# Antibody mutations against a Rhodanobacter DUF2188 domain-containing protein

Target, the Rhodanobacter DUF2188 domain-containing protein: MMVYTVKQNESGLWCIRTMSATLADGLQLGAAIRQARDAARAEHLESGLVTRVEMHGADVIVPLAHYQASQDTWTGATA

Starting antibody Fv, with heavy and light chains each numbered sequentially: VH: QITLKESGPTLVKPTQTLTLTCTFSGFSHDTRRLLFSWIRQPPGKALEWLALILGNQQLDNNPSLKSRLTVTKDTSKNQVVLTMTNMDPVDTATYYCARMYSPLYAGYWGQGTLVTVSS VL: DIQMTQSPSSLSTSVGDRVTITCRASQGVIEGLAWYQQKPGKAPKLLIYEASDLHSGVASRFSGSGSGTDFTFTISSLQPEDVATYFCQQYLDGPFTFGQGTKLEIK

In silico complex, binder last:
Amino acid sequence: MMVYTVKQNESGLWCIRTMSATLADGLQLGAAIRQARDAARAEHLESGLVTRVEMHGADVIVPLAHYQASQDTWTGATA
Amino acid sequence: QITLKESGPTLVKPTQTLTLTCTFSGFSHDTRRLLFSWIRQPPGKALEWLALILGNQQLDNNPSLKSRLTVTKDTSKNQVVLTMTNMDPVDTATYYCARMYSPLYAGYWGQGTLVTVSS
Amino acid sequence: DIQMTQSPSSLSTSVGDRVTITCRASQGVIEGLAWYQQKPGKAPKLLIYEASDLHSGVASRFSGSGSGTDFTFTISSLQPEDVATYFCQQYLDGPFTFGQGTKLEIK
């Protein structure tokens, strides 16, 4: 499972991080959320991994998106 | 299902401080993880976004109102509080709280409360 | 601040007609745009998010299109219950600004 984190940096702008890297920095809030969702979705489609997007506040984490295989995988194959 | 209700005074005098409370109805395990906004609408005019709130933390606010706005979560559960200082007749508006969804659109709105600022 | 300009400011048309409302952003907002319906004395209701995605429970006659700076909201066949004011809103960056609204009436 891969988690994309949207967090405000010390300069007041927004970044996108994973466990291993900062993917983008210096973003407006809406841009950070959109780019994180796009990255998470693209990774899920390419690798099949479950991916999530989270916004990190001071003391709380907000789930923003979740990409996973359909529970009815064979149903999705017929669509 | 979350229901939102704004409460507070409907009439304030110029220079007074406005305090509005948004109360969430319906069960939620952790309202700290929900995103909310305060939005206002002057009579006959466009909606104006005031602030974005994550739990008890103000994440962003309208920069033209920054020095006058404070948004906090009440220590009692399921409330978000807007405080706005130095009210002026131009601040007359219907005030809404809204439940924000990702990426940041207002999916649910309270009924709104009209606040009139008059000497 | 990103300014949102709607056109027209008001529109009067007949039941069954196609309605088109446009919204222009002063700078690009990608697809970070929503459309709301507001009836007199009521709070706004979300219709469309991400420029073109229909919110749950919204009738299929409503649609949206566009990206960047130019966005279009369409009602394919106007119904009597669609009499309202319609607003666009950008949510790329704060403050999350709204269009001035388009008042839609039936002739």

Every structure and binding verdict here comes from computation rather than experiment.

## Heavy Leu35 to Trp

Q: Heavy Leu35, in CDR-H1, rests against target Met55. What is your call on Trp here: keep, cut, or indifferent?

A: Indifferent; predicted binding is flat. Trp retains Met55 and reaches target Leu29 and Ile33, while heavy Ser102 stops packing against target Leu64. This hydrophobic patch seems to accept extra bulk without rewarding it.

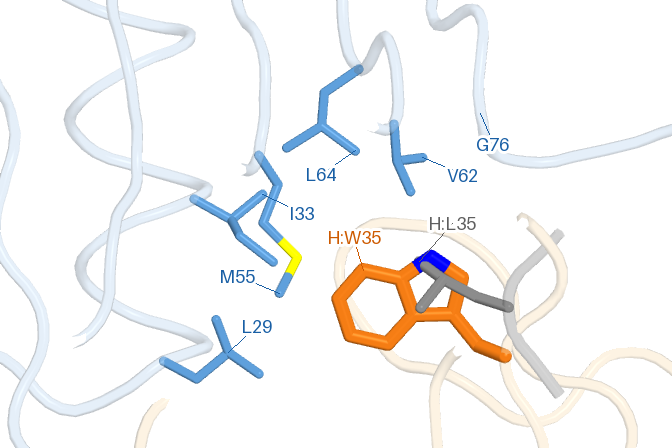
Heavy Leu35 (gray) to Trp (orange), with target residues including Leu29, Ile33 and Met55 in blue. Here and below, any dashes link polar atoms that lie close in one sampled model; only those that persist from model to model count as bonds in the text.

## Heavy Arg33 to Gln, light Glu50 to Ala

Q: Heavy Arg33 (CDR-H1) touches target Val60 and Pro63 and hydrogen-bonds to Ile61's backbone. Light Glu50 (CDR-L2) salt-bridges target Arg34. Do Gln and Ala give better predicted affinity than the running best has?

A: No, poorer predicted affinity. The mutant cannot be placed reliably on the target. Removing the acid opposite Arg34 is a plausible cost, but neither mutation is isolated.

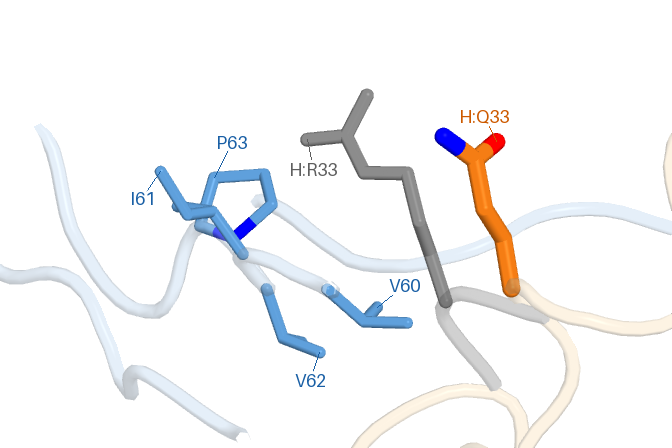
Heavy Arg33 to Gln, with target Val60 through Pro63.

## Heavy Arg33 to Phe

Q: Heavy Arg33 lies along target Val60, Ile61 and Pro63. Claim: the Phe mutant is a better predicted binder than the running best. Agree or disagree?

A: Disagree; it is modelled as about equal. Phe keeps only Val60, while hydrogen bonds appear from heavy Asn56 to target Asp59 and from heavy Arg99 to target Thr78's backbone. These may offset the lost contacts.

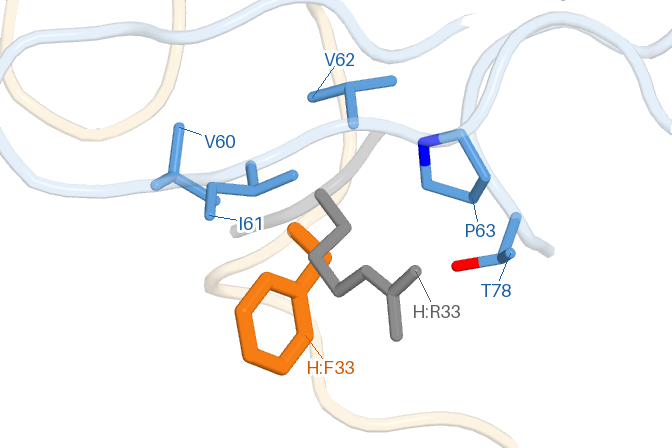
Heavy Arg33 to Phe, with target Val60 through Pro63 and Thr78.

## Light Leu92 to Ile

Q: Light Leu92, in CDR-L3, sits against Ala31 on the target helix. Is the Ile mutant predicted to be affinity-enhancing, affinity-reducing, or neutral?

A: Neutral, by prediction. Ile touches target Arg34 and makes a backbone-to-backbone hydrogen bond with Ala31. Similar size and hydrophobicity probably make the two side chains interchangeable.

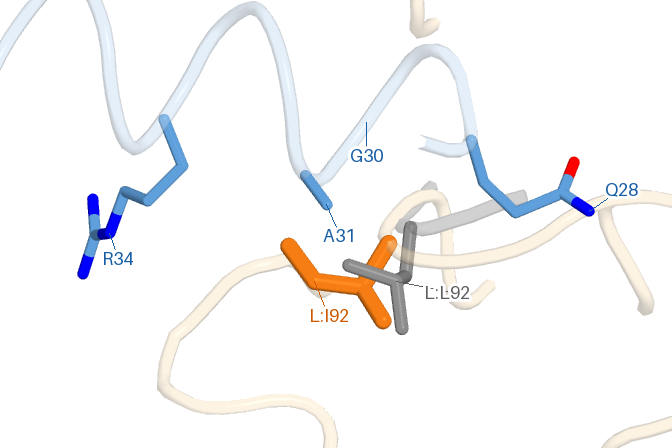
Light Leu92 to Ile, with target Ala31 and Arg34.

## Light Leu92 to Asp

Q: True or false: replacing light Leu92, which contacts target Ala31, with Asp would boost predicted affinity.

A: False; predicted affinity stays level. Asp salt-bridges target Arg34 and bonds backbone to backbone with Ala31, but heavy Arg33 loses its hydrogen bond and heavy Ser102 its packing. Gains and losses may cancel.

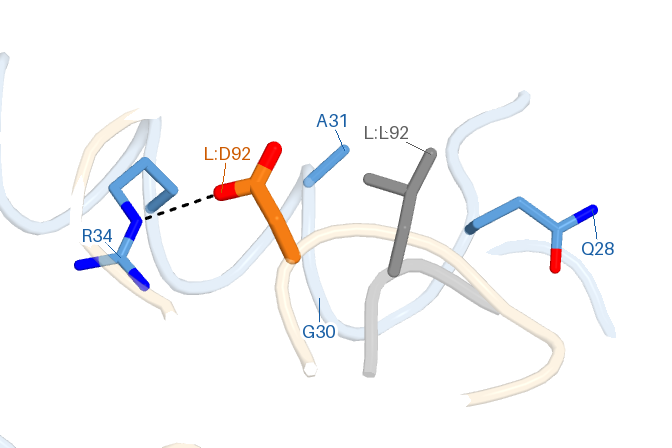
Light Leu92 to Asp, with target Ala31 and Arg34.

## Heavy Leu35 to Pro, heavy Leu104 to His

Q: Heavy Leu35 meets target Met55, and heavy Leu104 (CDR-H3) covers target Leu29 and Ile33. Make a call on Pro and His, respectively: keep, cut, or indifferent?

A: Cut; predicted binding worsens sharply, and no dependable pose emerges. Pro may distort the local backbone, and polar His may suit the hydrophobic patch poorly. Either could be responsible.

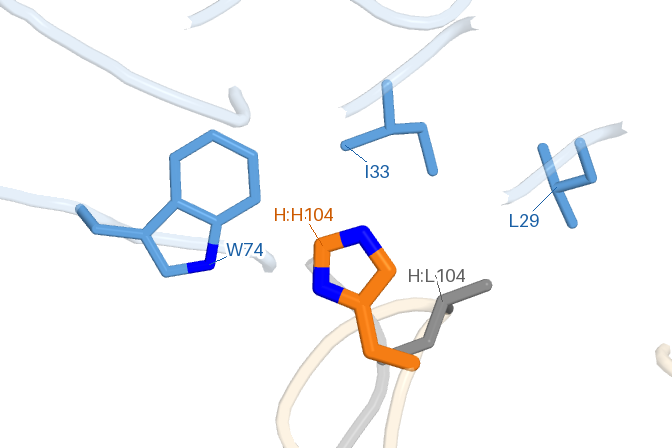
Heavy Leu104 to His, with target Leu29, Ile33 and Trp74.

## Light Glu31 to Gln, light Gly32 to Trp

Q: In CDR-L1, light Glu31 hydrogen-bonds through its backbone to target Arg34, which light Gly32 only grazes. Do Gln and Trp give better predicted affinity than the running best has?

A: No, computed affinity is poorer. The binding geometry is uncertain, so contacts cannot explain this. Trp may be too bulky beside Arg34, or the lost negative charge may matter.

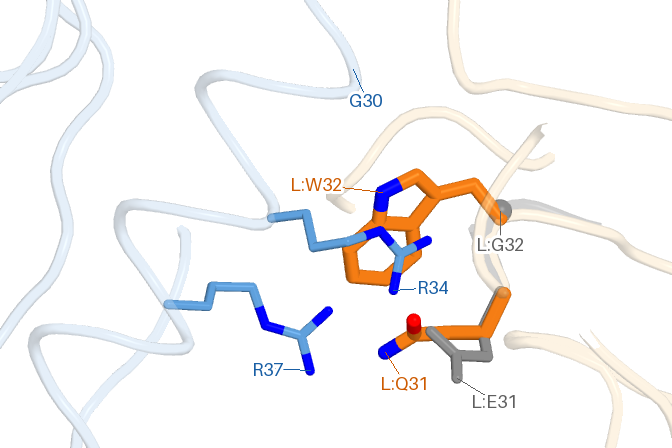
Light Gly32 to Trp and Glu31 to Gln, overlaid on the earlier design's pose, with target Gly30, Arg34 and Arg37.

## Heavy Arg33 to Gly, heavy Leu54 to Gly

Q: Heavy Arg33 contacts target Val60, Ile61 and Pro63, and heavy Leu54 (CDR-H2) leans on target Val60 and Val62. Claim: the double Gly mutant is predicted to outbind the running best. Agree or disagree?

A: Disagree; it is predicted to bind worse, with no trustworthy placement. Removing both side chains probably uncovers the target's valines and may loosen the antibody's loops.

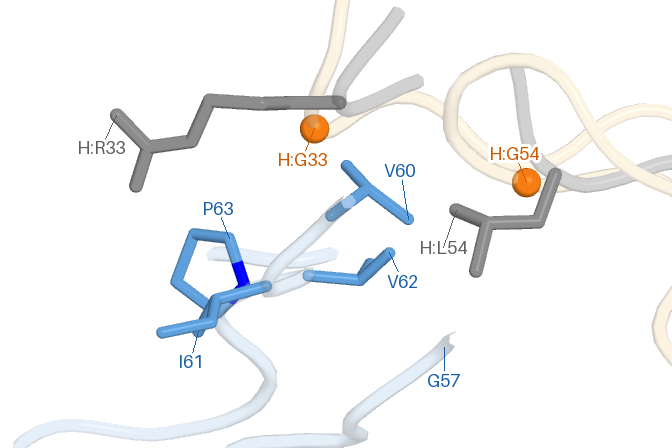
Heavy Arg33 to Gly and Leu54 to Gly, with target Val60 through Pro63.

## Light Gly32 to Asp, light Gly94 to Asn

Q: Light Gly32 brushes target Arg34, and light Gly94 (CDR-L3) has no consistent partner. Classify the mutant with Asp32 and Asn94 by predicted effect: affinity-enhancing, affinity-reducing, or neutral.

A: Affinity-enhancing in the model, so it replaces the start as the running best. The pose shifts: Asp32 salt-bridges Arg34, while Asn94 rests against target Gln28 and hydrogen-bonds to it through its own backbone. Charge pairing and the new polar contact could both contribute.

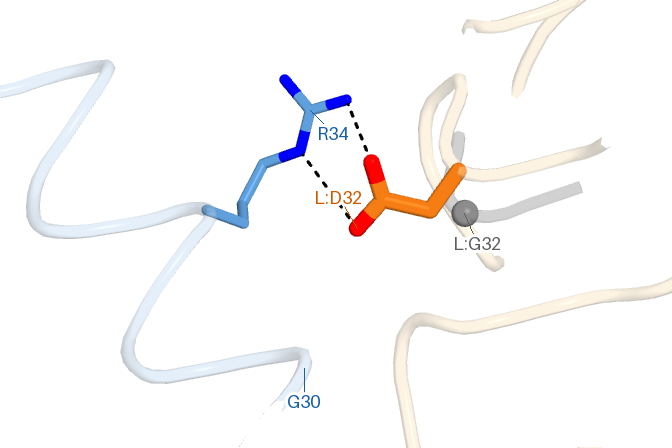
Light Gly32 to Asp, with target Gly30 and Arg34.

## Light Asp32 to Tyr, light Asn94 to Leu

Q: Light Asp32 pairs with target Arg34, and light Asn94 with target Gln28. True or false: Tyr and Leu, respectively, would boost predicted affinity.

A: False; predicted affinity goes down. In a shifted pose, Tyr touches target Arg37 and hydrogen-bonds to target Tyr67, while Leu meets target Leu29 and Gly30. These contacts apparently fail to replace those with Arg34 and Gln28.

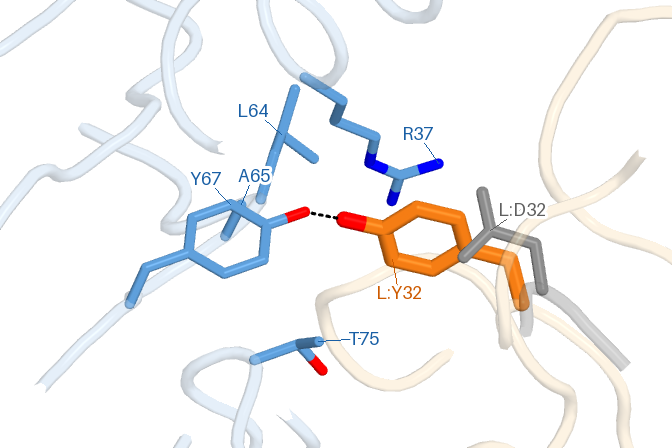
Light Asp32 to Tyr, with the old binder overlaid on the new pose beside target Arg37 and Tyr67.

## Heavy Arg32 to Asp, light Asp93 to Tyr

Q: Heavy Arg32 (CDR-H1) skims target Val60, and light Asp93 (CDR-L3) now scarcely reaches target Gln28. Your call on Asp and Tyr, respectively: keep, cut, or indifferent?

A: Keep; predicted binding improves, and both join the running best. Heavy Asp32 still only skims Val60, and light Tyr93 grazes target Gln28 and Ala31. Heavy Arg99 gains a hydrogen bond to target Thr78's backbone, but the mutated residues' own contacts do not explain the improvement.

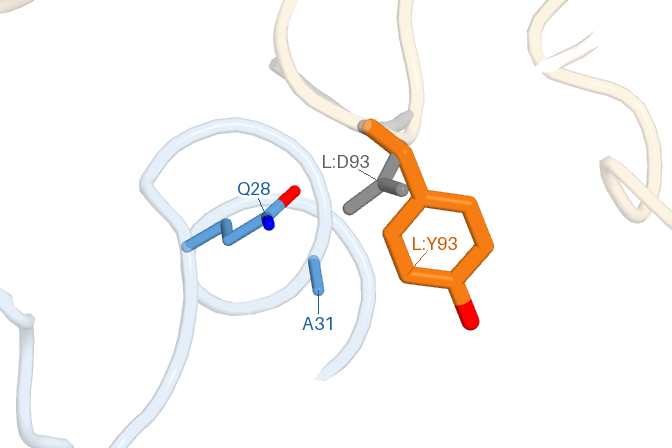
Light Asp93 to Tyr, with target Gln28 and Ala31.

## Light Tyr91 to Val

Q: Light Tyr91, in CDR-L3, makes marginal contact with target Gly30. Does Val give better predicted affinity than the running best has?

A: Yes, better predicted affinity, and Val is carried forward. Its contact with Gly30 remains marginal. Heavy Ser102 gains a backbone hydrogen bond to target Arg37, while heavy Arg99 loses its bond to Thr78. The smaller side chain may act indirectly, letting CDR-H3 settle differently.

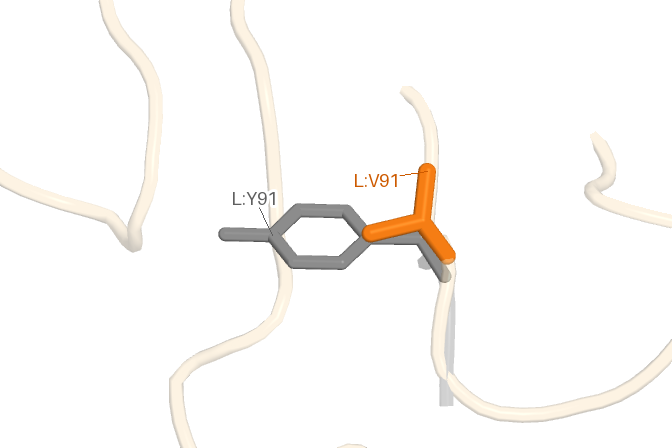
Light Tyr91 to Val, with no target residue near enough to draw.

## Heavy Arg33 to Lys, heavy Ser102 to Pro

Q: Heavy Arg33 now rests on target Val60, and the backbone of heavy Ser102 (CDR-H3) bonds to target Arg37. Claim: the mutant with Lys33 and Pro102 is a better predicted binder than the running best. Agree or disagree?

A: Disagree; modelled binding is worse. Lys only brushes target Ile61 and Val62, and Pro meets target Trp74 without the Arg37 bond. Heavy Pro103 also leaves target Ile33, suggesting that consecutive prolines reshape the loop, though Lys may share the cost.

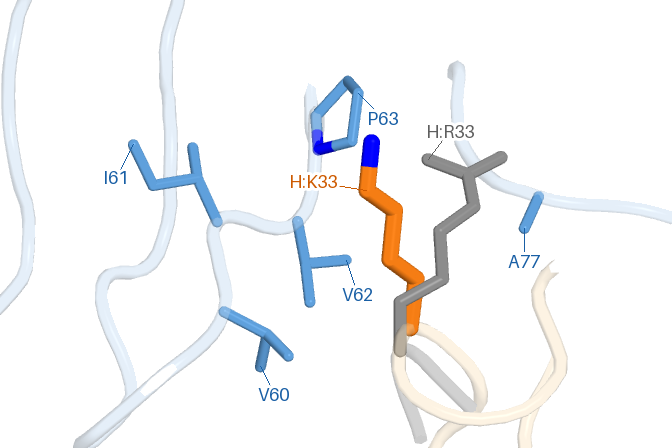
Heavy Arg33 to Lys, with target Val60 through Pro63.

## Heavy Leu59 to Asp, light Leu92 to Gln

Q: Heavy Leu59 (CDR-H2) lies against target Trp14. Light Leu92 touches target Ala31 and now bonds to it backbone to backbone. Classify the predicted effect of Asp59 with Gln92: affinity-enhancing, affinity-reducing, or neutral.

A: Strongly affinity-reducing, by prediction. Both residues keep their packing partners, but the pose shifts and hydrogen bonds to target Gln28, Ala31, Arg37 and Ala58 disappear. Polar groups may be costly against these largely nonpolar partners, although Asp was tolerated at light 92 in the starting design.

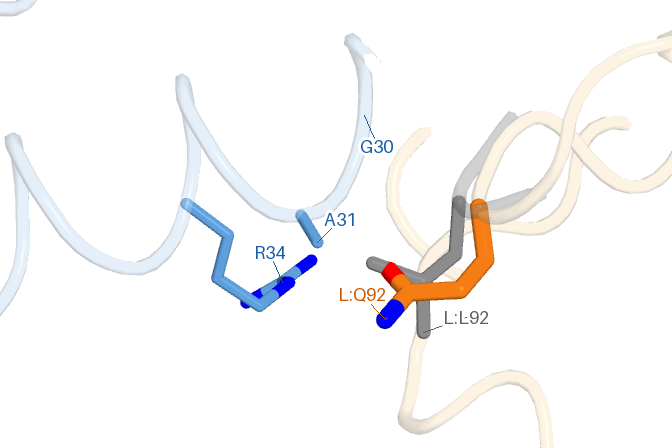
Light Leu92 to Gln, with target Gly30, Ala31 and Arg34.

## Heavy Ser102 to Phe, heavy Pro103 to Val

Q: Heavy Ser102 bonds to target Arg37, and heavy Pro103 nestles against target Ile33 and Leu64. True or false: Phe and Val, respectively, would boost predicted affinity.

A: False; computed affinity falls. Phe contacts target Trp74 and makes a backbone hydrogen bond to target Thr78, while Val keeps proline's partners and adds target Met55. Losing the Arg37 bond or proline's rigidity may outweigh the extra packing.

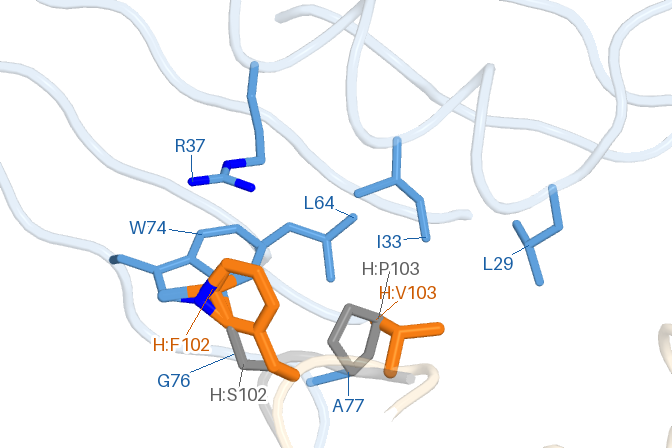
Heavy Pro103 to Val and Ser102 to Phe, with target Ile33, Arg37, Leu64 and Trp74.

## Light Asp32 to Asn, light Leu92 to Gln

Q: Light Asp32 salt-bridges target Arg34, and light Leu92 holds target Ala31 through packing and a backbone bond. Give a call on Asn and Gln, respectively: keep, cut, or indifferent?

A: Cut; predicted binding worsens greatly. Asn trades the salt bridge for a hydrogen bond to target Gly30's backbone, and Gln touches Ala31 without the backbone bond. Light Glu31 picks up a salt bridge to Arg34, apparently too little compensation. Both Gln92 mutants fare badly, which casts suspicion on that mutation without isolating it.

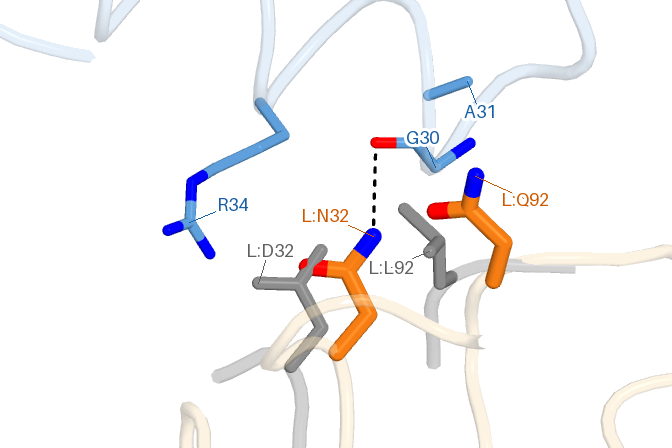
Light Leu92 to Gln and Asp32 to Asn, with target Gly30, Ala31 and Arg34.

## The overall best design

The best design combines heavy Arg32 to Asp with light Gly32 to Asp, Tyr91 to Val, Asp93 to Tyr and Gly94 to Asn. It is predicted to bind far better than the start, with a confidently modelled interface.

Final sequence: VH: QITLKESGPTLVKPTQTLTLTCTFSGFSHDTDRLLFSWIRQPPGKALEWLALILGNQQLDNNPSLKSRLTVTKDTSKNQVVLTMTNMDPVDTATYYCARMYSPLYAGYWGQGTLVTVSS VL: DIQMTQSPSSLSTSVGDRVTITCRASQGVIEDLAWYQQKPGKAPKLLIYEASDLHSGVASRFSGSGSGTDFTFTISSLQPEDVATYFCQQVLYNPFTFGQGTKLEIK

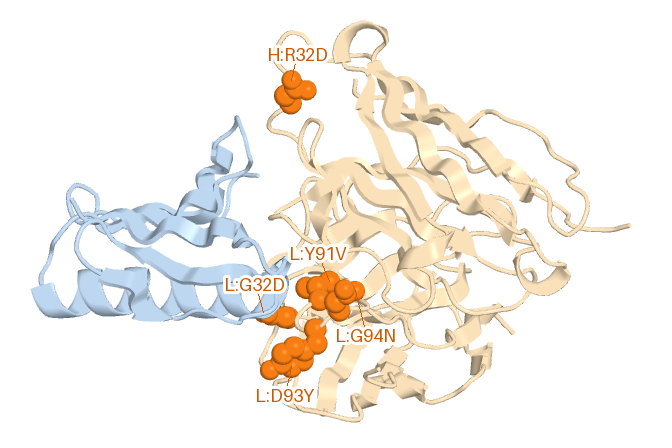
The whole final complex, with the target pale blue, the binder pale orange and side chains that differ from the start as orange spheres.

## What this target wants from a binder

The predictions favor acids facing the target helix's arginines: light Asp32 and Glu50 pair with Arg34, and Glu50 also reaches Arg37. Backbone hydrogen bonds add support, from light Leu92 to target Ala31, light Asn94 to target Gln28, and heavy Ser102 to target Arg37.

Elsewhere they favor mostly nonpolar side chains. Heavy Pro103 and Leu104 cover target Leu29, Ile33 and Leu64, while heavy Leu35, Leu54 and Leu59 cover target Met55, Val60, Val62 and Trp14. Polar heavy Gln57 bonds to target Gln8 and Ala58. Light 91 does better with Val than Tyr despite minimal contact.

The predictions discourage neutralizing those acids, replacing the heavy leucines with polar residues, Gly or Pro, altering heavy Ser102 and Pro103, and placing Gln at light 92. These cautions all come from paired mutations, so each position's share remains uncertain.